Scientist: The starting design is a 69-residue minibinder: SDFLFLLATEQEMRIVFSDLAEDEGYTLKVEQKGDYLYFTLRNKKETITFTYLRVGKGWVFVSVIKKPN

Its target is the N-terminal of MaoC-like dehydratase domain-containing protein from Bacillaceae: MKSDRVTVTLTEEMVVNYEKIFGKQKSLPPSFPMLFYQFIPLPWEYGGAPIHRKQLCFCQKKLVIGETYRCEVTLDRKVKRGKNSFYTQSLIGYDYMGEECFRCVSELAIRLP

Computed backbone of the complex, before any changes:
């Protein structure tokens, strides 16, 4: 299961917002595209508040202010264990040539009702 | 739009971590120091600490650190 692709432009405003949370940065870190989630509607529901447990972020190419990325989120795995559901999902960005520029893999835990 | 990861409350986090600790055989300690919230899971073999930073009404994941005992 995956989201529709959404075009996201990396703006200076996003950089300012990132630095408000994580402090000033010498360069854009591989985790920076996590901010792009706010623009990507997900076609799945968690059934509760998701708790972020793991984050692995990769950049195949340097992130560029002003660059436009085609972004999607994939639900890689959903597993029930005890009273919780675990989602593994990937935020992936592509350039205009269709080449992968970044990938952020997240593991979320949600308590089942 | 809010970030999905920033909306969890401390109470929701406590419930999830308590369940995970029970299910996986860990003891759980929860500490808040200033704007940081720490969930420490410990068993015979290892200690795992999850760290979150308060942002507005929610929390942002900072790190997870695993250390052998």
């Amino acid at each position: 299961m995956k989201s529709d692709r959404v075009t996201v432009t990396l703006t200076e405003e996003m950089v300012v917002n990132y630095e408000k949370i994580f402090g000033k940065q010498k360069s854009l870190p591989p985790s920076f595209p996590m901010l792009f989630y706010q623009f990507i509607p997900l076609p799945w529901e968690y059934g509760g508040a998701p708790i972020h447990r793991k984050q692995l972020c990769f950049c195949q190419k340097k992130l560029v202010i002003g660059e436009t990325y085609r972004c999607e989120v994939t639900l890689d795995r959903k597993v029930k264990r005890g009273k919780n559901s675990f989602y593994t999902q990937s935020l992936i960005g592509y350039d205009y040539m269709g080449e992968e520029c970044f990938r952020c893999v997240s593991e979320l835990a949600i308590r089942l009702p | 739009s809010d970030f999905l990861f920033l909306l969890a409350t401390e109470q929701e986090m406590r419930i999830v971590f308590s369940d995970l600790a029970e299910d996986e055989g860990y003891t759980l300690k929860v500490e808040q120091k200033g704007d940081y919230l720490y969930f420490t899971l410990r068993n015979k073999k290892e200690t795992i600490t999850f760290t979150y930073l308060r942002v507005g009404k929610g929390w942002v994941f900072v790190s997870v650190i695993k250390k052998p005992n």

How does the binder sit?

Colleague: It has no reliable placement on the target. All structures and binding effects we discuss are computed, not measured. Each mutant is compared with the best design so far, which we call the template.

Scientist: The binder's Phe5 lies in a loop, with no established contacts. Could Phe5His boost binding?

Colleague: No, predicted binding stays about level. The placement remains uncertain, and the smaller, more polar ring shows no advantage, so the template stays.

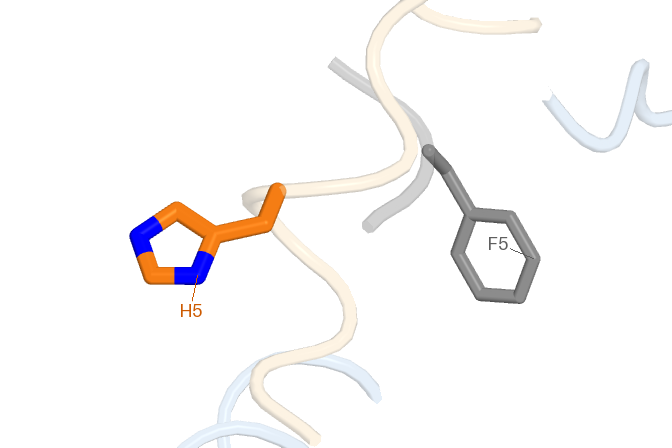
Phe5His, with the old binder overlaid on the new pose, the old side chain gray and the new orange; target residues, blue in close-ups, are too distant to appear. Throughout, dashed lines are the polar contacts of just the one model drawn; some don't hold up in repeat predictions, and the text doesn't count them.

Scientist: Does Phe5Pro, at the same loop position, bind more tightly or more loosely?

Colleague: More loosely, by prediction. Proline removes the aromatic ring and restricts the backbone, but there are no dependable contacts to explain the result.

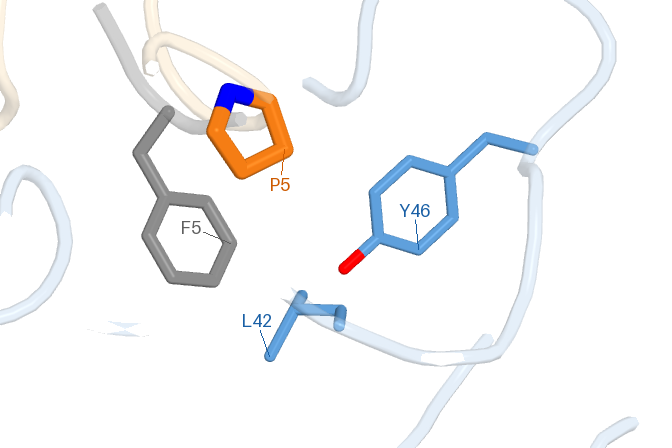
Phe5Pro near target Leu42 and Tyr46, with the old binder overlaid on the new pose.

Scientist: Is Phe61Asp, in the binder's fourth strand, a better binder than the template?

Colleague: No, it is predicted to be poorer, and its position is still unresolved. Aspartate generally suits strands badly and offers little nonpolar surface, which may contribute.

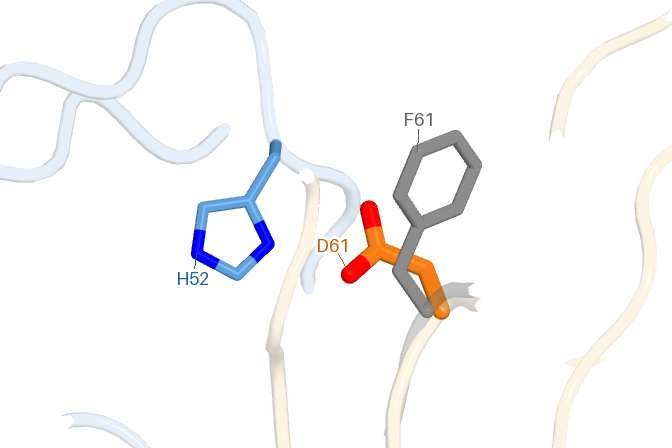
Phe61Asp near target His52, with the old binder overlaid on the new pose.

Scientist: Could Val16Glu, in the binder's helix, strengthen binding?

Colleague: No, it is expected to reduce binding. Burying a charge in place of valine could be costly, though the placement is too doubtful to confirm that.

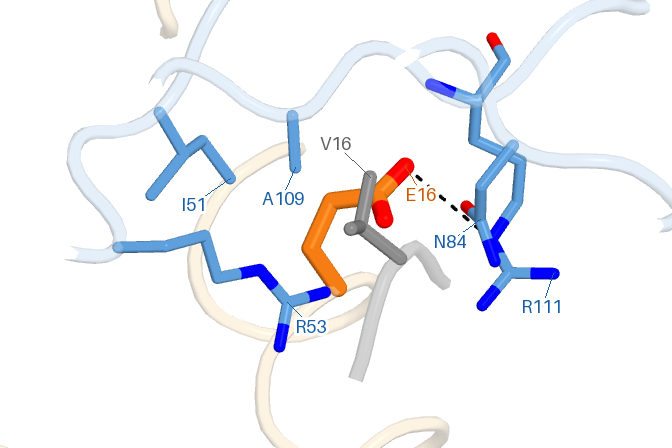
Val16Glu with target Ile51, Arg53 and Arg111.

Scientist: Which way does Glu24Trp, farther along that helix, move binding?

Colleague: Toward a looser predicted hold. A bulky ring replaces a negative charge, and without a settled pose I cannot say which change matters.

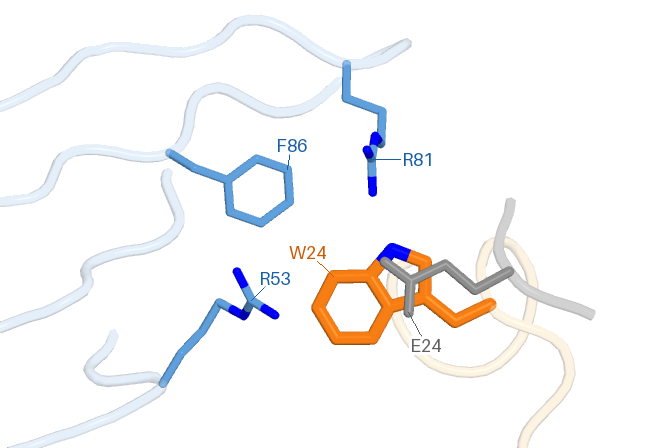
Glu24Trp with target Arg53, Arg81 and Phe86.

Scientist: Does Ala8Ile, in the binder's loop, make a better binder?

Colleague: No, a poorer one in the predictions. The branched side chain may crowd its surroundings, but the docking remains unreliable.

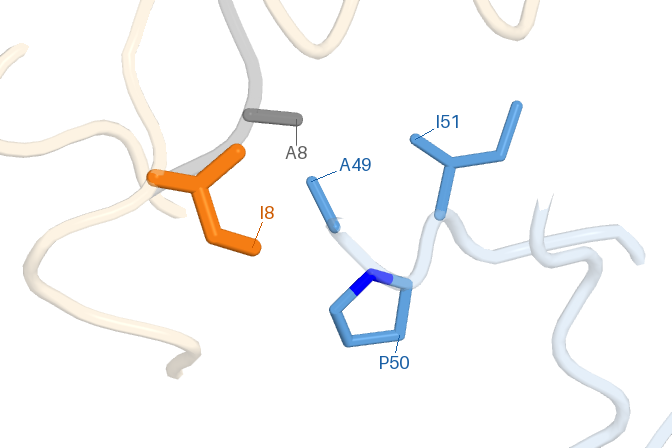
Ala8Ile with target Ala49, Pro50 and Ile51.

Scientist: Could the helix mutation Glu12Gly boost binding?

Colleague: No, computed binding falls. No trustworthy interface emerges, though glycine's tendency to destabilize helices is a possible cause.

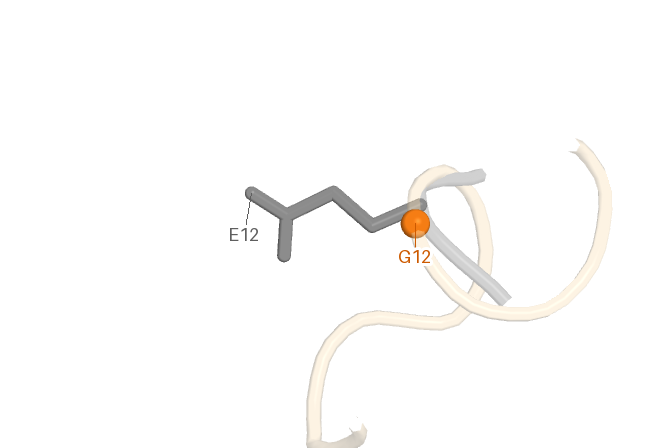
Glu12Gly, with the old binder overlaid on the new pose and no target residue close enough to show.

Scientist: Is binding tighter or looser with Tyr52Phe, in the binder's third strand?

Colleague: Looser, as modelled. Only a hydroxyl is removed, so a hydrogen bond may be lost, but the uncertain pose leaves that open.

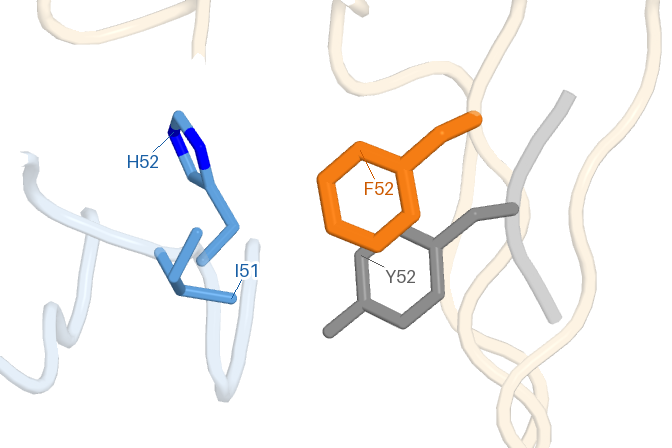
Tyr52Phe with target Ile51 and His52.

Scientist: Does Asp19Trp, in the helix, improve on the template?

Colleague: No, it is predicted to bind worse. This mutant also lacks a dependable placement, so contacts offer no explanation.

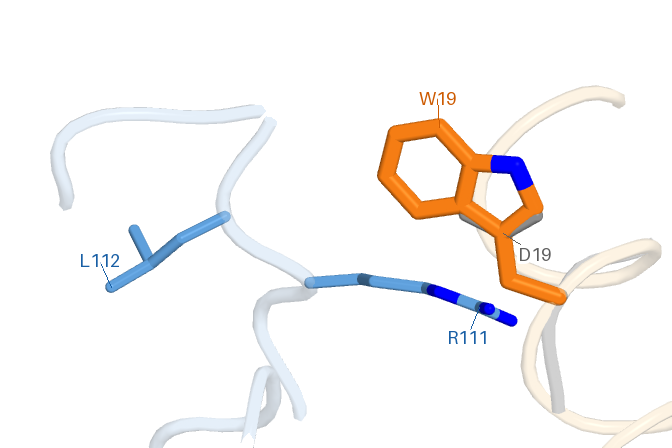
Asp19Trp near target Arg111 and Leu112, with the old binder overlaid on the new pose.

Scientist: The binder's Leu20, also helical, has no established partners. Could Leu20Ile boost binding?

Colleague: Yes, predicted binding rises greatly, and this mutant becomes the template. The binder now has a credible pose, with Ile20 against target Arg53 and Phe86. Isoleucine branches closer to the backbone than leucine, and that shape may better fit the arginine's hydrocarbon stem and the aromatic ring.

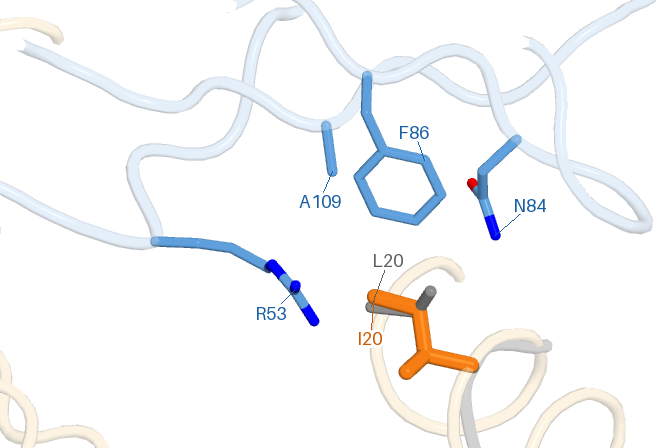
Leu20Ile with target Arg53, Asn84, Phe86 and Ala109.

Scientist: In this template, Val55 of the third strand touches target Ile21. Does Val55Phe bind more tightly or more loosely?

Colleague: More loosely, by prediction. Phe55 still meets Ile21, and binder Phe17 gains contact with target Ile51. The contacts don't explain the decline, though the larger ring may fit awkwardly.

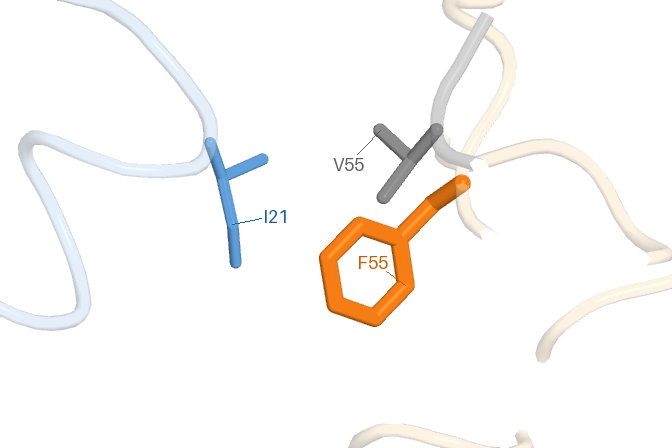
Val55Phe with target Ile21.

Scientist: Glu22 in the binder's helix forms a salt bridge with target Lys83. Is Glu22Asp a better binder?

Colleague: No, they are predicted to be on par, so Glu22 stays. The shorter aspartate makes no lasting target contact, which suggests that this particular bridge contributes little.

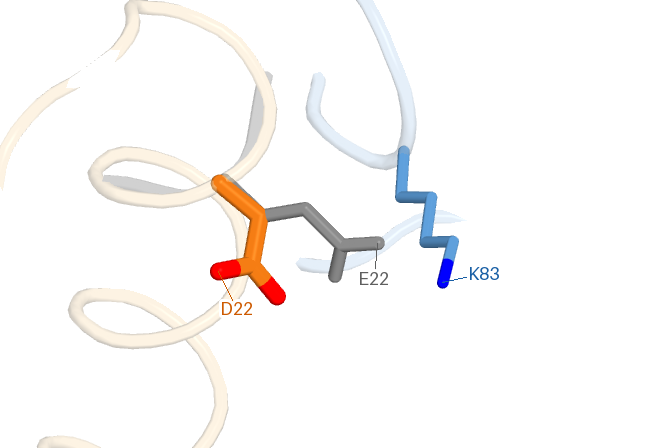
Glu22Asp with target Lys83.

Scientist: Leu6 in the binder's loop rests against target Pro50 and Leu108. Could Leu6Phe strengthen binding?

Colleague: Yes, by a large predicted margin, and it joins Leu20Ile in the template. Phe6 keeps both partners and also reaches target Met34, Tyr37 and His52. Its broad, flat ring probably fills a largely nonpolar pocket between the target's helix and strands more completely.

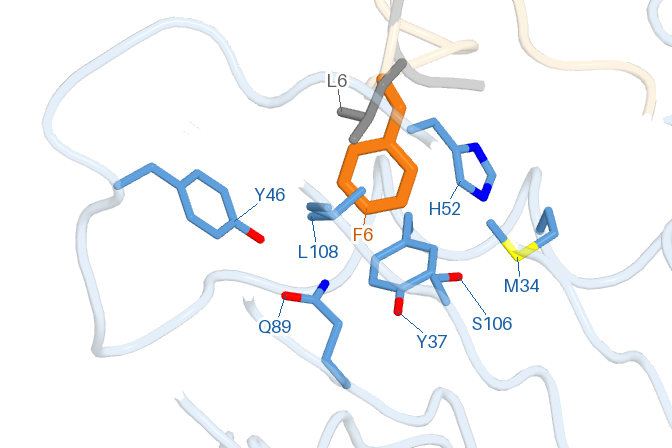
Leu6Phe with target Met34, Tyr37, His52 and Leu108.

Scientist: Binder Asp19 now lies against target Lys83 and forms a salt bridge with Arg111. On this template, is Asp19Trp tighter or looser?

Colleague: Far looser, as modelled. Trp19 touches both residues but cannot pair with the arginine's charge. Binder Asp23 also loses its bridge to Lys83, and binder Leu53 loses contact with target Phe22. This basic patch seems to prefer a small acid, consistent with the same mutation's setback in the starting design.

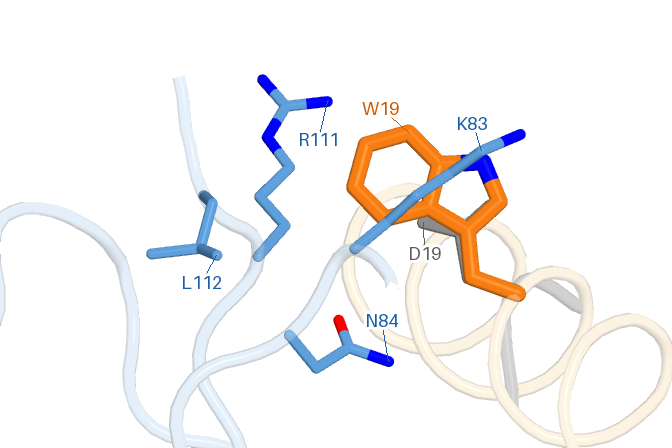
Asp19Trp with target Lys83, Asn84, Arg111 and Leu112.

Scientist: Phe3 in the binder's loop touches target Ile21. Does Phe3Met make a better binder?

Colleague: No, predicted binding is about equal, and Phe3 stays. Met3 touches target Asn17 and Leu35 as well as Ile21. This surface apparently accepts either a ring or a flexible nonpolar chain.

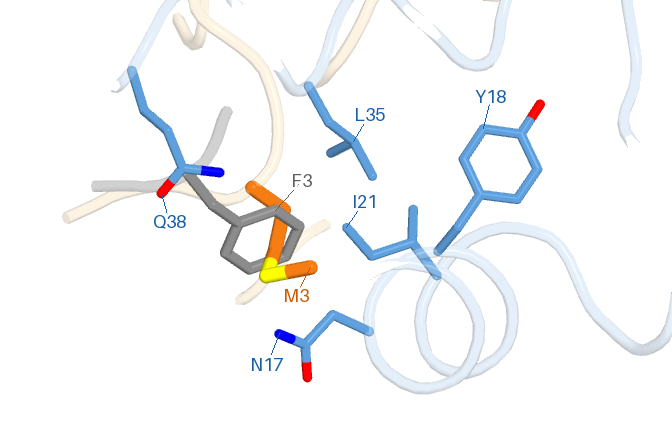
Phe3Met with target Asn17, Ile21 and Leu35.

Scientist: Binder Phe6 sits among target Met34, Tyr37, Pro50, His52 and Leu108. Could Phe6Ile boost binding?

Colleague: No, it is expected to reduce binding sharply. Ile6 retains only Pro50 and Leu108, the partners leucine has, and binder Leu4 loses contact with target Ile21. A branched aliphatic chain seems unable to span the pocket.

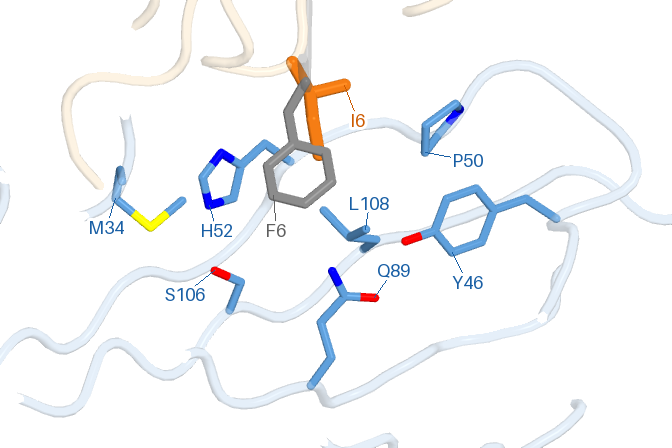
Phe6Ile with target Met34, Pro50, His52 and Leu108.

Scientist: Thr51 in the binder's third strand has no consistent target contact. Does Thr51Ile tighten or loosen binding?

Colleague: Neither; it is predicted to bind about as well, and threonine stays. Isoleucine finds no regular partner either. Both residues suit strands, which may make the swap harmless.

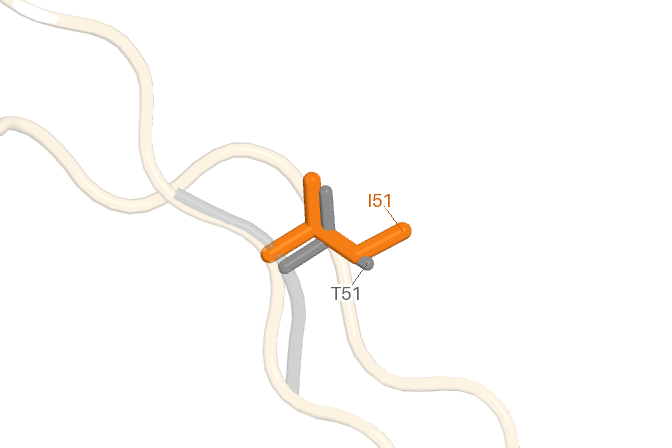
Thr51Ile, with no target residue near enough to show.

Scientist: Back at Phe6, whose ring spans from target Met34 to Leu108, is Phe6Met better than the template?

Colleague: No, its predicted binding is far poorer. Met6 holds on to target Pro50 alone. Taken with leucine and isoleucine, this suggests that being hydrophobic is not enough here and that the ring's shape matters.

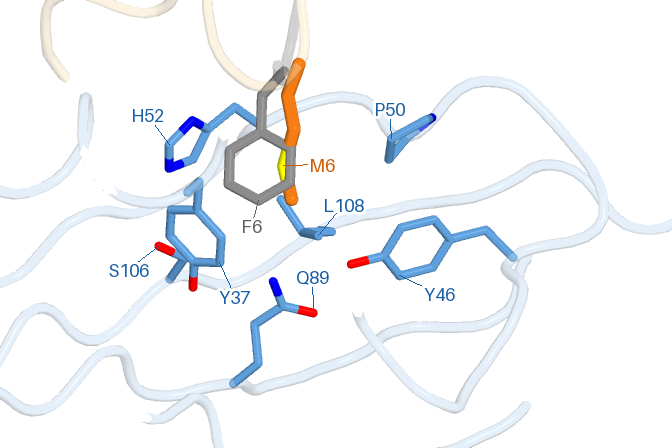
Phe6Met with target Tyr37, Pro50, His52 and Leu108.

Scientist: Binder Phe5 now leans on target Tyr37. Could Phe5Pro boost binding on this template?

Colleague: Yes, predicted binding improves, and the mutation is kept. Pro5 touches target Met34 as well as Tyr37, although binder Leu53 loses contact with target Ile21. Proline may brace the loop in a shape that seats Phe6. The same mutation fares worse in the starting design, so its benefit appears to depend on Leu6Phe, Leu20Ile or both.

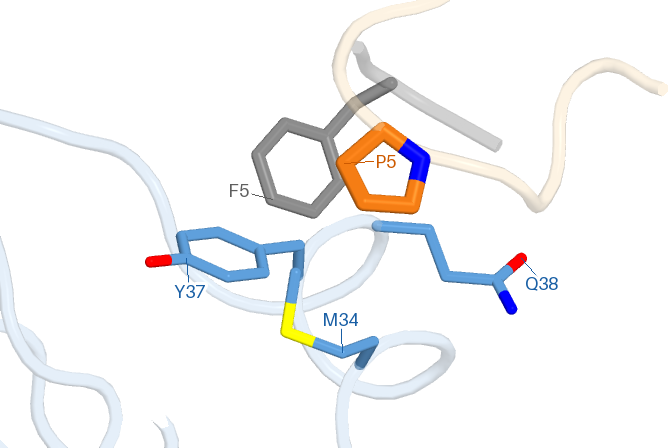
Phe5Pro with target Met34, Tyr37 and Gln38.

Scientist: Which design ranks best overall?

Colleague: Phe5Pro+Leu6Phe+Leu20Ile, which has a confidently modelled interface and is predicted to bind far better than the start. Its sequence is: SDFLPFLATEQEMRIVFSDIAEDEGYTLKVEQKGDYLYFTLRNKKETITFTYLRVGKGWVFVSVIKKPN

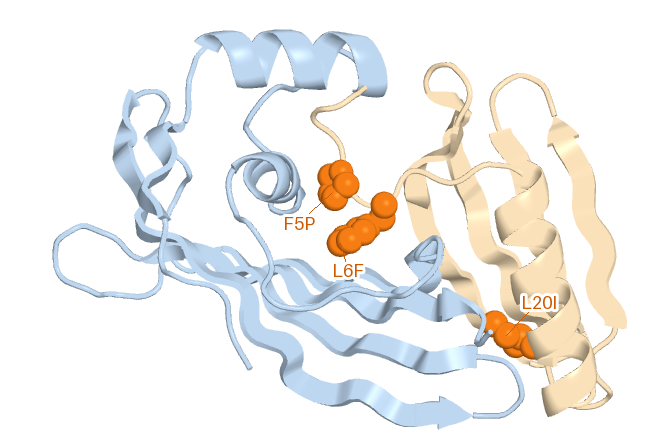
The whole final complex, with the target pale blue, the binder pale orange and the side chains of Phe5Pro+Leu6Phe+Leu20Ile as orange spheres.

Scientist: What does this target want from a binder?

Colleague: In the binder's loop, the predictions favor phenylalanine at position 6, among target Met34, Tyr37, Pro50, His52 and Leu108. In the helix, they favor isoleucine at 20, against target Arg53 and Phe86. With both present, proline suits position 5. Nearby, binder Phe3 and Leu4 cover target Ile21, and methionine serves about equally at 3.

The helix also presents acids to the target's basic residues: Asp19 pairs with Arg111, Asp23 with Lys83, and Glu24 with Arg81, while the bridge from Glu22 seems dispensable. Its nonpolar Met13 and Val16 meet target Ile51. From the binder's strands, Tyr52 hydrogen-bonds to the backbone of target His52, Phe61 lies along target His52 through Gln55, and Leu53 and Val60 touch target Phe22. Several of these roles rest on the modelled structure alone.

The predictions disfavor leucine, isoleucine or methionine at 6, tryptophan at 19 and phenylalanine at 55. With less structural support, since the evidence comes from the uncertainly placed start, they also favor keeping alanine at 8 and the hydroxyl at 52, and avoiding glycine at 12, acids at 16 or 61, and tryptophan at 24.